A lone tryptophan, flanked by two phenylalanines on the same helix, marked the binding site on the DUF2059 domain-containing protein from Chryseobacterium. The binder was a 67-residue minibinder with two helices. All structures and outcomes described here were computed from modelled interfaces, and none was measured.

Target sequence: MRKLTIIVSLFAGTFAFSQASEAKVRELIKITGADKMAIAGMQQSIPEIKKESPNISDEFWSEFMAEVTTDRITEMYIPIYSKYYTESEVDELIRFYKSPIGQKTLAVLPTIMKESVEAGQKMGREITIKVKEKLDKKAGYQSPPPPMPEKNK

Starting binder: SLLAYQAQQLAIKIFLARVLGMVYEMQAARGEYGEEKIERARRKLRRMKEEAERRLDELEEIAREMQ

In silico complex, binder last:
């Protein structure tokens, strides 16, 4: 519930007047690809999860993900979106995502996230070096700089 | 929408950690693991879930501040 509340709280409305219909919420999910993005996110997370459970077979995860269909994800989202959005609010979102800037937003989001991770790693290294040098000078010596990170994703 | 994307990724991680926990409990019930190995796995999964939940709480606070 808290995780679902957070996802929906970015667009929250808890009143029931003119709750978004199933048809409109389904249209919004399809135009945004929210169902496909959820499945892709799960697939991207599985390698990390497998490291914590090497004894669980690749076949289990394959069969698990085969059961996670776009239809199942959509049916799960519909009552959640309807709880927080009115019909008119969903109409506004649909209009936005159909617009040129809405389409661009959907298209570039994965790239922005990937580049943000890479930029964050670079910034983190730079800050770490700066802070370590600052603290080493307070202690009266200069440590060698850390090794340069390899270029990777 | 960027916050929504990040929150979705955290929710997915929490969901998958719960799935993995259920699989471990089924395997433990079948005697597939020693008690020490199962407990280590439980601790690891609890830590992963708690960290993702903390990050999700932080995003929720950010969203409230934007209102």
């Amino acid at each position: 519930m808290r995780k679902l509340t957070i996802i929906v709280s970015l667009f929250a409305g808890t009143f029931a007047f003119s709750q978004a219909s199933e048809a409109k919420v389904r249209e919004l999910i399809k135009i945004t690809g929210a169902d496909k993005m959820a499945i892709a996110g799960m697939q991207q997370s599985i390698p990390e999860i497998k490291k914590e459970s090497p004894n669980i077979s690749d076949e289990f995860w394959s069969e698990f993900m085969a059961e996670v269909t776009t239809d199942r994800i959509t049916e799960m989202y519909i009552p959640i979106y309807s709880k927080y959005y009115t019909e008119s609010e969903v109409d506004e979102l649909i209009r936005f995502y159909k617009s040129p800037i809405g389409q661009k937003t959907l298209a570039v989001l994965p790239t922005i996230m990937k580049e943000s991770v890479e930029a964050g790693q670079k910034m983190g290294r730079e800050i770490t070096i700066k802070v370590k040098e600052k603290l080493d000078k307070k202690a009266g010596y200069q440590s060698p700089p850390p090794p340069m990170p390899e270029k990777n994703k | 929408s960027l916050l929504a994307y990040q929150a979705q990724q955290l929710a997915i991680k929490i969901f998958l950690a719960r799935v993995l926990g259920m699989v471990y409990e089924m395997q433990a019930a079948r005697g597939e693991y020693g008690e020490e190995k199962i407990e280590r796995a439980r601790r690891k999964l609890r830590r992963m879930k708690e960290e993702a939940e903390r990050r999700l709480d932080e995003l929720e606070e950010i969203a409230r501040e934007m209102q």

The binder's first helix laid I12, F15, L16, V19, L20 and V23 along a hydrophobic surface that included the target's M42, I49, I56, F60, W61 and F64. The binder's loop and second helix met a more polar edge around the target's E52 and N55.

The first round combined the binder substitutions L20A and K37V. L20 had rested against the target's I49, S53 and I56, while K37, on the second helix, had no lasting contact. Predicted binding strengthened greatly, and the variant became the working design. A20 now sat against the target's W61, V37 grazed N55, and the binder's Y24 and Q27 hydrogen-bonded to the N55 backbone, although contacts with E52 and M113 thinned. A smaller residue at 20 may have let the helix settle better, but neither substitution was tested alone.

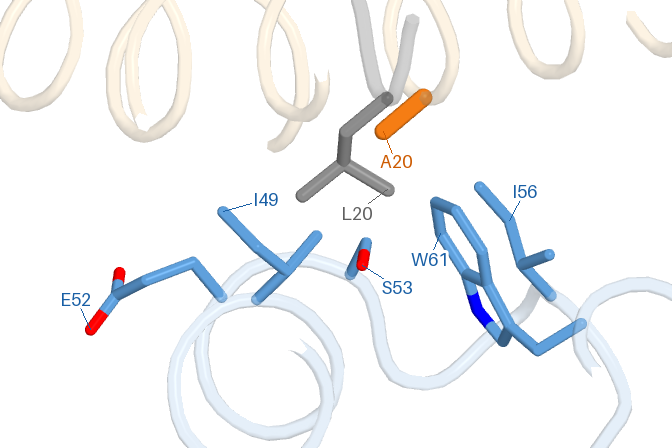
L20A is shown with the old side chain gray, the new one orange, and the target's I49, E52, S53, I56 and W61 blue. In every panel, a dashed line is a polar contact in that particular model; the text goes by what most predictions agree on, which may be fewer bonds.

Round two brought Y24V and K44R. Besides its hydrogen bond, Y24 had lain against the target's S53, N55 and I56; K44, on the second helix, had only brushed E52. Modelled binding improved, and both substitutions joined the working design. V24 just reached I56, R44 formed a salt bridge with E52, and the binder's Y33 gained a hydrogen bond to the N55 backbone. Either the charge pairing or reduced bulk beside the target's loop could have helped.

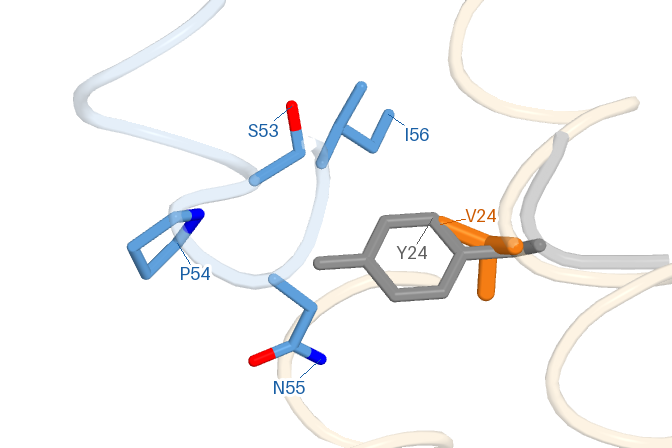
Y24V is shown beside the target's S53, P54, N55 and I56.

Round three tried V19M and A20F, where V19 had touched the target's F60, W61 and F64, and A20 only W61. This binder was predicted to engage far less tightly than the working design and was dropped. F20 spread across all three aromatics plus I49 and I56, while M19 kept only F64. The added bulk probably disturbed a close fit, despite the phenylalanine's wide reach.

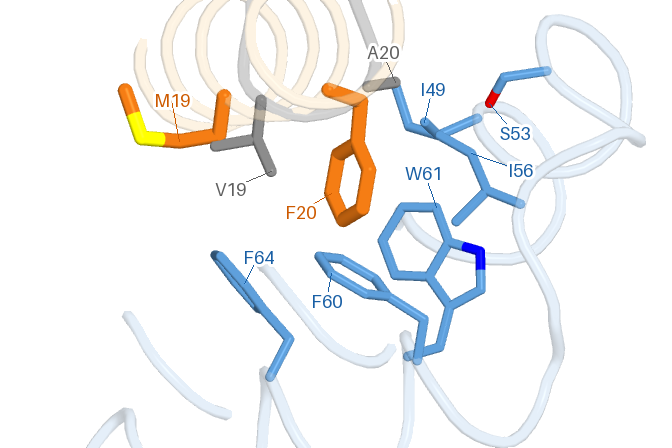
V19M and A20F appear with the target's I49, I56, F60, W61 and F64.

Round four paired L16A with L45M. L16 had nestled against the target's M42, S45 and I49, and L45, on the second helix, against S53. The variant fell far short of the working design in the predictions. A16 only skimmed I49 and W61, whereas M45 reached I49, E52 and S53. A gap in the hydrophobic packing at 16 seemed the likelier cause.

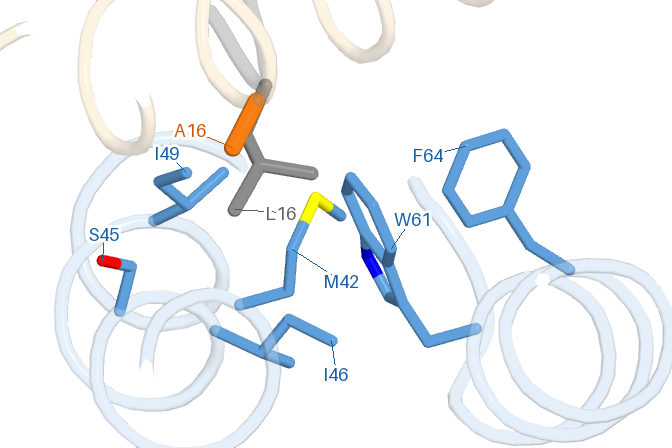
L16A is drawn among the target's M42, S45, I49 and W61.

Round five introduced L45K and M48R, replacing the leucine on the target's S53 and a methionine lying across E48, I49 and E52. Modelling suggested a large loss of affinity. The binder could not be placed reliably, leaving its contacts unknown. Despite the nearby glutamates, this face of the second helix may have needed its nonpolar character.

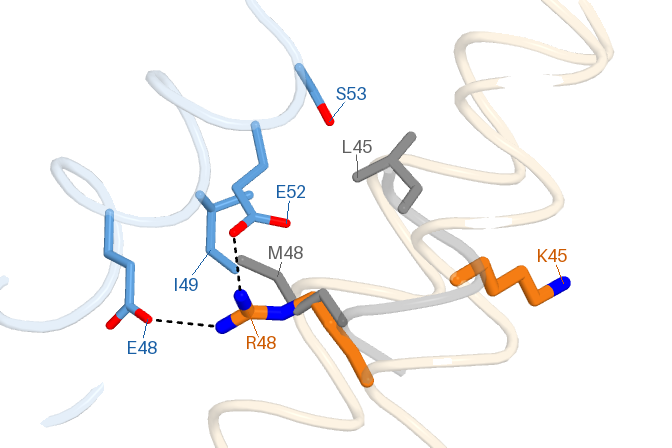
L45K and M48R are shown near the target's E48, I49, E52 and S53.

Round six made G21E and D57E, one on each helix, at positions without stable target contact. Binding was presumably maintained, and the working design stayed as it was. Neither glutamate engaged the target, which probably explained the indifference.

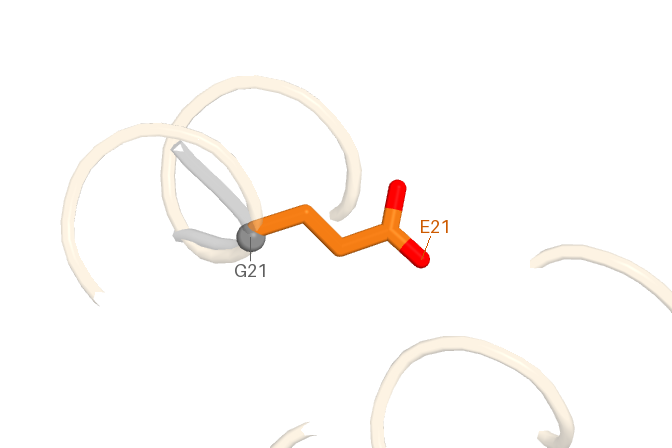
G21E is shown with no target residue near enough to draw.

In round seven, V24T and V37T replaced valines that had lightly touched the target's I56 and leaned on N55, respectively. Binding was expected to persist about unchanged, and neither was kept. T24 hydrogen-bonded to N55, T37 only grazed it, and the binder's R44 lost its salt bridge. Small gains and losses may have cancelled.

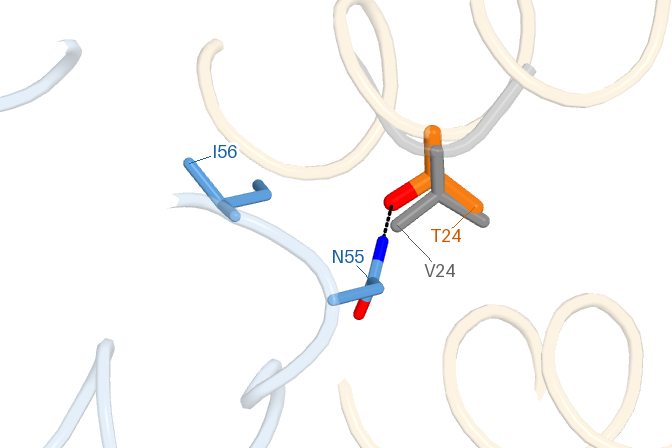
V24T appears beside the target's N55 and I56.

Round eight applied A20D and A41S. A20 had sat on the target's W61, and A41, on the second helix, just within reach of E52 and N55. Computed binding weakened sharply, and no dependable pose emerged. The cost of burying a carboxylate beside tryptophan and isoleucines was a plausible cause, though the serine could not be excluded.

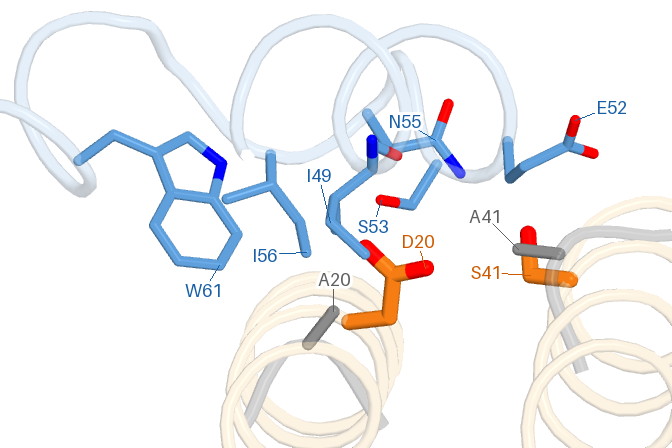
A20D and A41S are overlaid on the working design's pose, near the target's I49, E52, N55, I56 and W61.

Round nine tested V23A and Y33H. V23 had contacted the target's I56 and F60, while Y33, in the binder's loop, had rested on N55 and hydrogen-bonded to its backbone. The variant was predicted to bind about as tightly as the working design, which stood. Both new residues preserved those contacts, suggesting that smaller side chains sufficed.

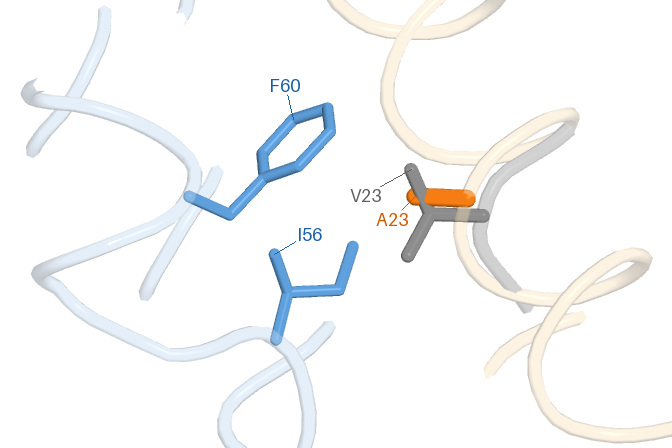
V23A is drawn with the target's I56 and F60.

Round ten, Y33G with R44K, changed that same tyrosine and the arginine paired with the target's E52. The binder roughly matched the working design in predicted binding and did not replace it. G33 made no lasting contact, and K44 touched E52 without a salt bridge. Apparently neither lost interaction was essential.

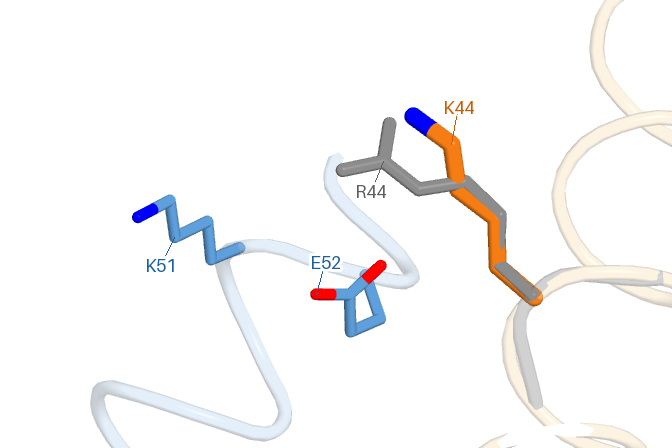
R44K is shown beside the target's K51 and E52.

Round eleven combined V24L, at the fringe of the target's I56, with M48Y, over E48, I49 and E52. Modelling suggested that affinity was retained, and neither was adopted. L24 brushed N55 and I56, while Y48 kept the methionine's partners and added a hydrogen bond to E48. Such a bond may have gained little in competition with water.

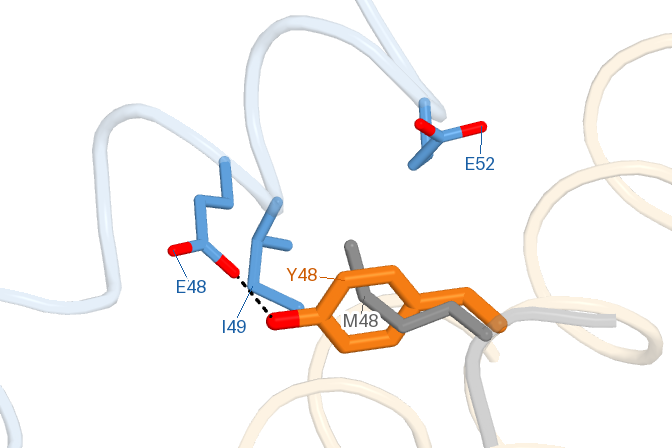
M48Y appears with the target's E48, I49 and E52.

Round twelve made K13F and L45E. K13, on the first helix, had formed a salt bridge with the target's E48, and L45 had touched S53. Predicted binding was greatly reduced. F13 lay against E48 and I49, E45 had no steady partner, and the binder's R44 lost its salt bridge while M48 slipped off E48. Removing a positive charge and adding a negative one probably suited this acidic edge poorly.

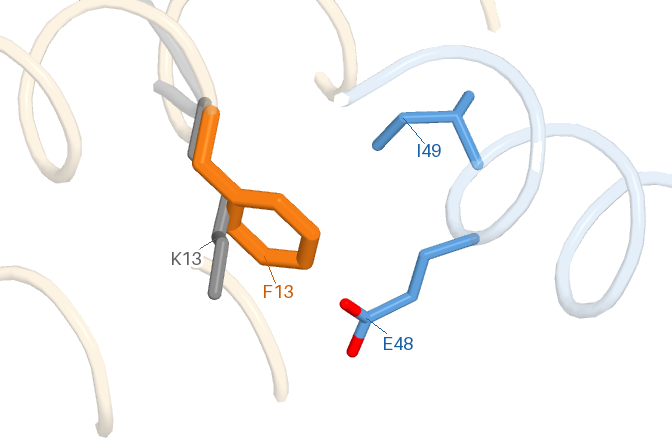
K13F is drawn beside the target's E48 and I49.

Round thirteen joined Y33H, at the loop's contact with the target's N55, to M48L, facing E48, I49 and E52. Binding was expected to remain much the same, and the working design was kept. Both replacements reproduced the earlier contacts, so leucine seemed an adequate nonpolar stand-in for methionine.

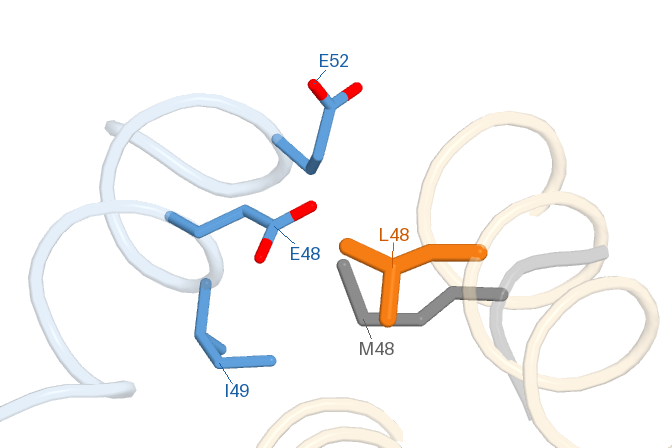
M48L is shown with the target's E48, I49 and E52.

Round fourteen tried L16K and R44H, replacing the leucine on the target's M42, S45 and I49 and the arginine bridging to E52. Modelled binding weakened greatly, and the binder's placement was too uncertain to assign contacts. A charge in the hydrophobic face was the likelier culprit, consistent with the loss seen when L16 became alanine.

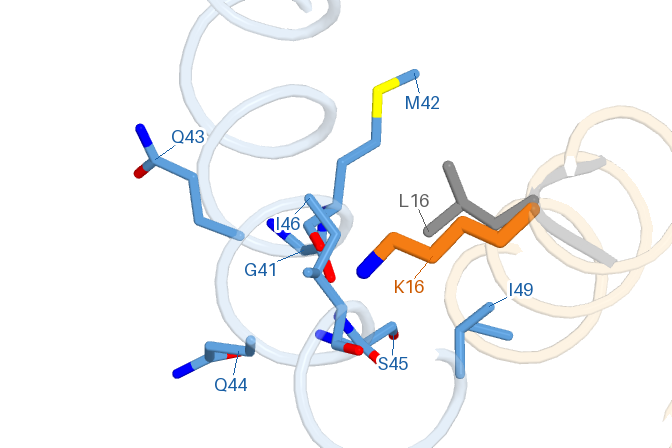
L16K is overlaid on the working design's pose, near the target's G41, M42, S45, I46 and I49.

Round fifteen paired Q8H with V24T. Q8, early in the first helix, had hydrogen-bonded to the target's Y77, and V24 had grazed I56. Predicted binding was about as tight as for the working design, so neither was carried forward. H8 kept the bond and touched A38, and T24 again bonded to N55. Histidine apparently filled glutamine's polar role.

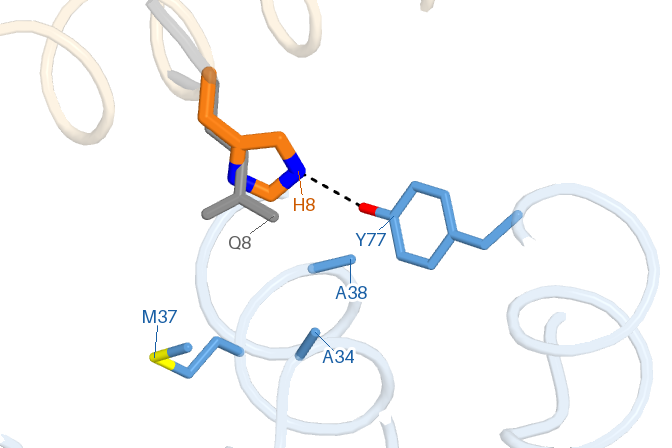
Q8H appears among the target's A34, M37, A38 and Y77.

Round sixteen applied A17T, where alanine had scarcely reached the target's I49, and R44E, reversing the charge opposite E52. The variant performed about level with the working design in the model and was set aside. T17 rested on I49, the binder's L16 lost touch with S45, and E44 stayed against E52 despite their like charges. The contacts did not explain this tolerance.

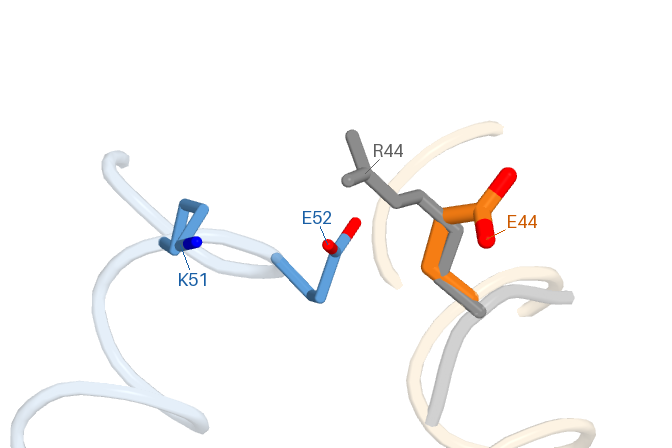
R44E is drawn with the target's K51 and E52.

Round seventeen combined V23M, over the target's I56 and F60, with R44K, at the salt bridge to E52. Modelling suggested little change in affinity, and the working design remained. M23 kept both partners, while K44 touched E52 without the bridge. Position 23 seemed to have room for nonpolar side chains of several sizes.

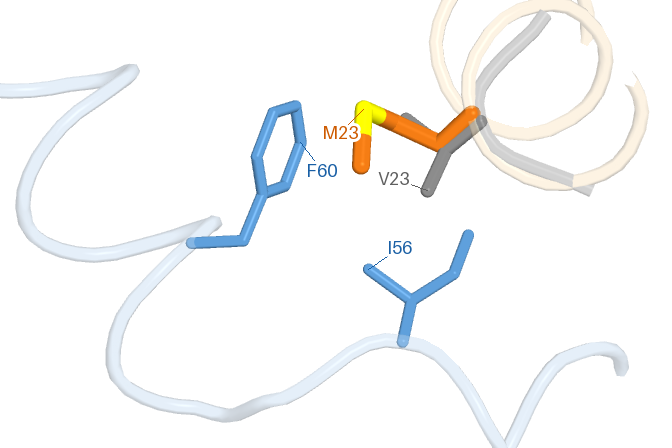
V23M is shown beside the target's I56 and F60.

The best design overall carried L20A, Y24V, K37V and K44R. Its interface was modelled with confidence, and it was predicted to bind far better than the starting binder.

Best design: SLLAYQAQQLAIKIFLARVAGMVVEMQAARGEYGEEVIERARRRLRRMKEEAERRLDELEEIAREMQ

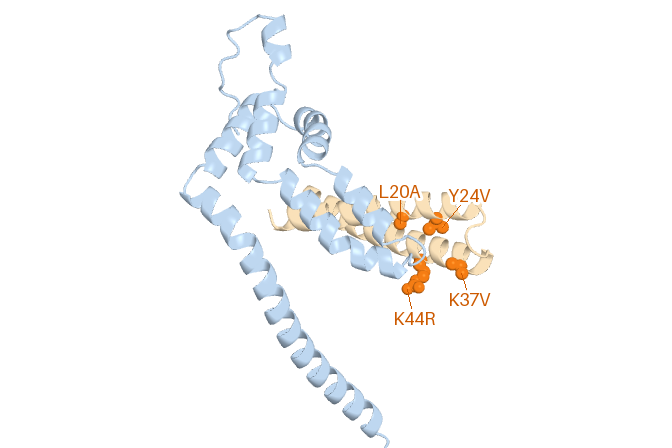
The whole complex is shown with the target pale blue, the binder pale orange, and side chains changed from the start as orange spheres.

The predictions favored a closely fitting hydrophobic first helix: I12 and F15 around the target's M42, leucine at 16 against M42 and I49, valine at 19 on the aromatic cluster, and a small nonpolar residue at 20 against W61. Along the target's acidic edge, they favored keeping the binder's K13 opposite E48 and L45 on S53, with methionine, leucine or tyrosine at 48. Because substitutions came in pairs, these assignments were inferences, and I12 and F15 were never varied.

Binder positions 23, 33 and 44 were permissive, 24 accepted valine, threonine or leucine, and either glutamine or histidine at 8 reached the target's Y77. Extra hydrogen bonds at the rim brought the best design no evident gain. The predictions disfavored variants that enlarged 19 and 20 together, shortened 16, or placed a charge at 16, 20 or 45.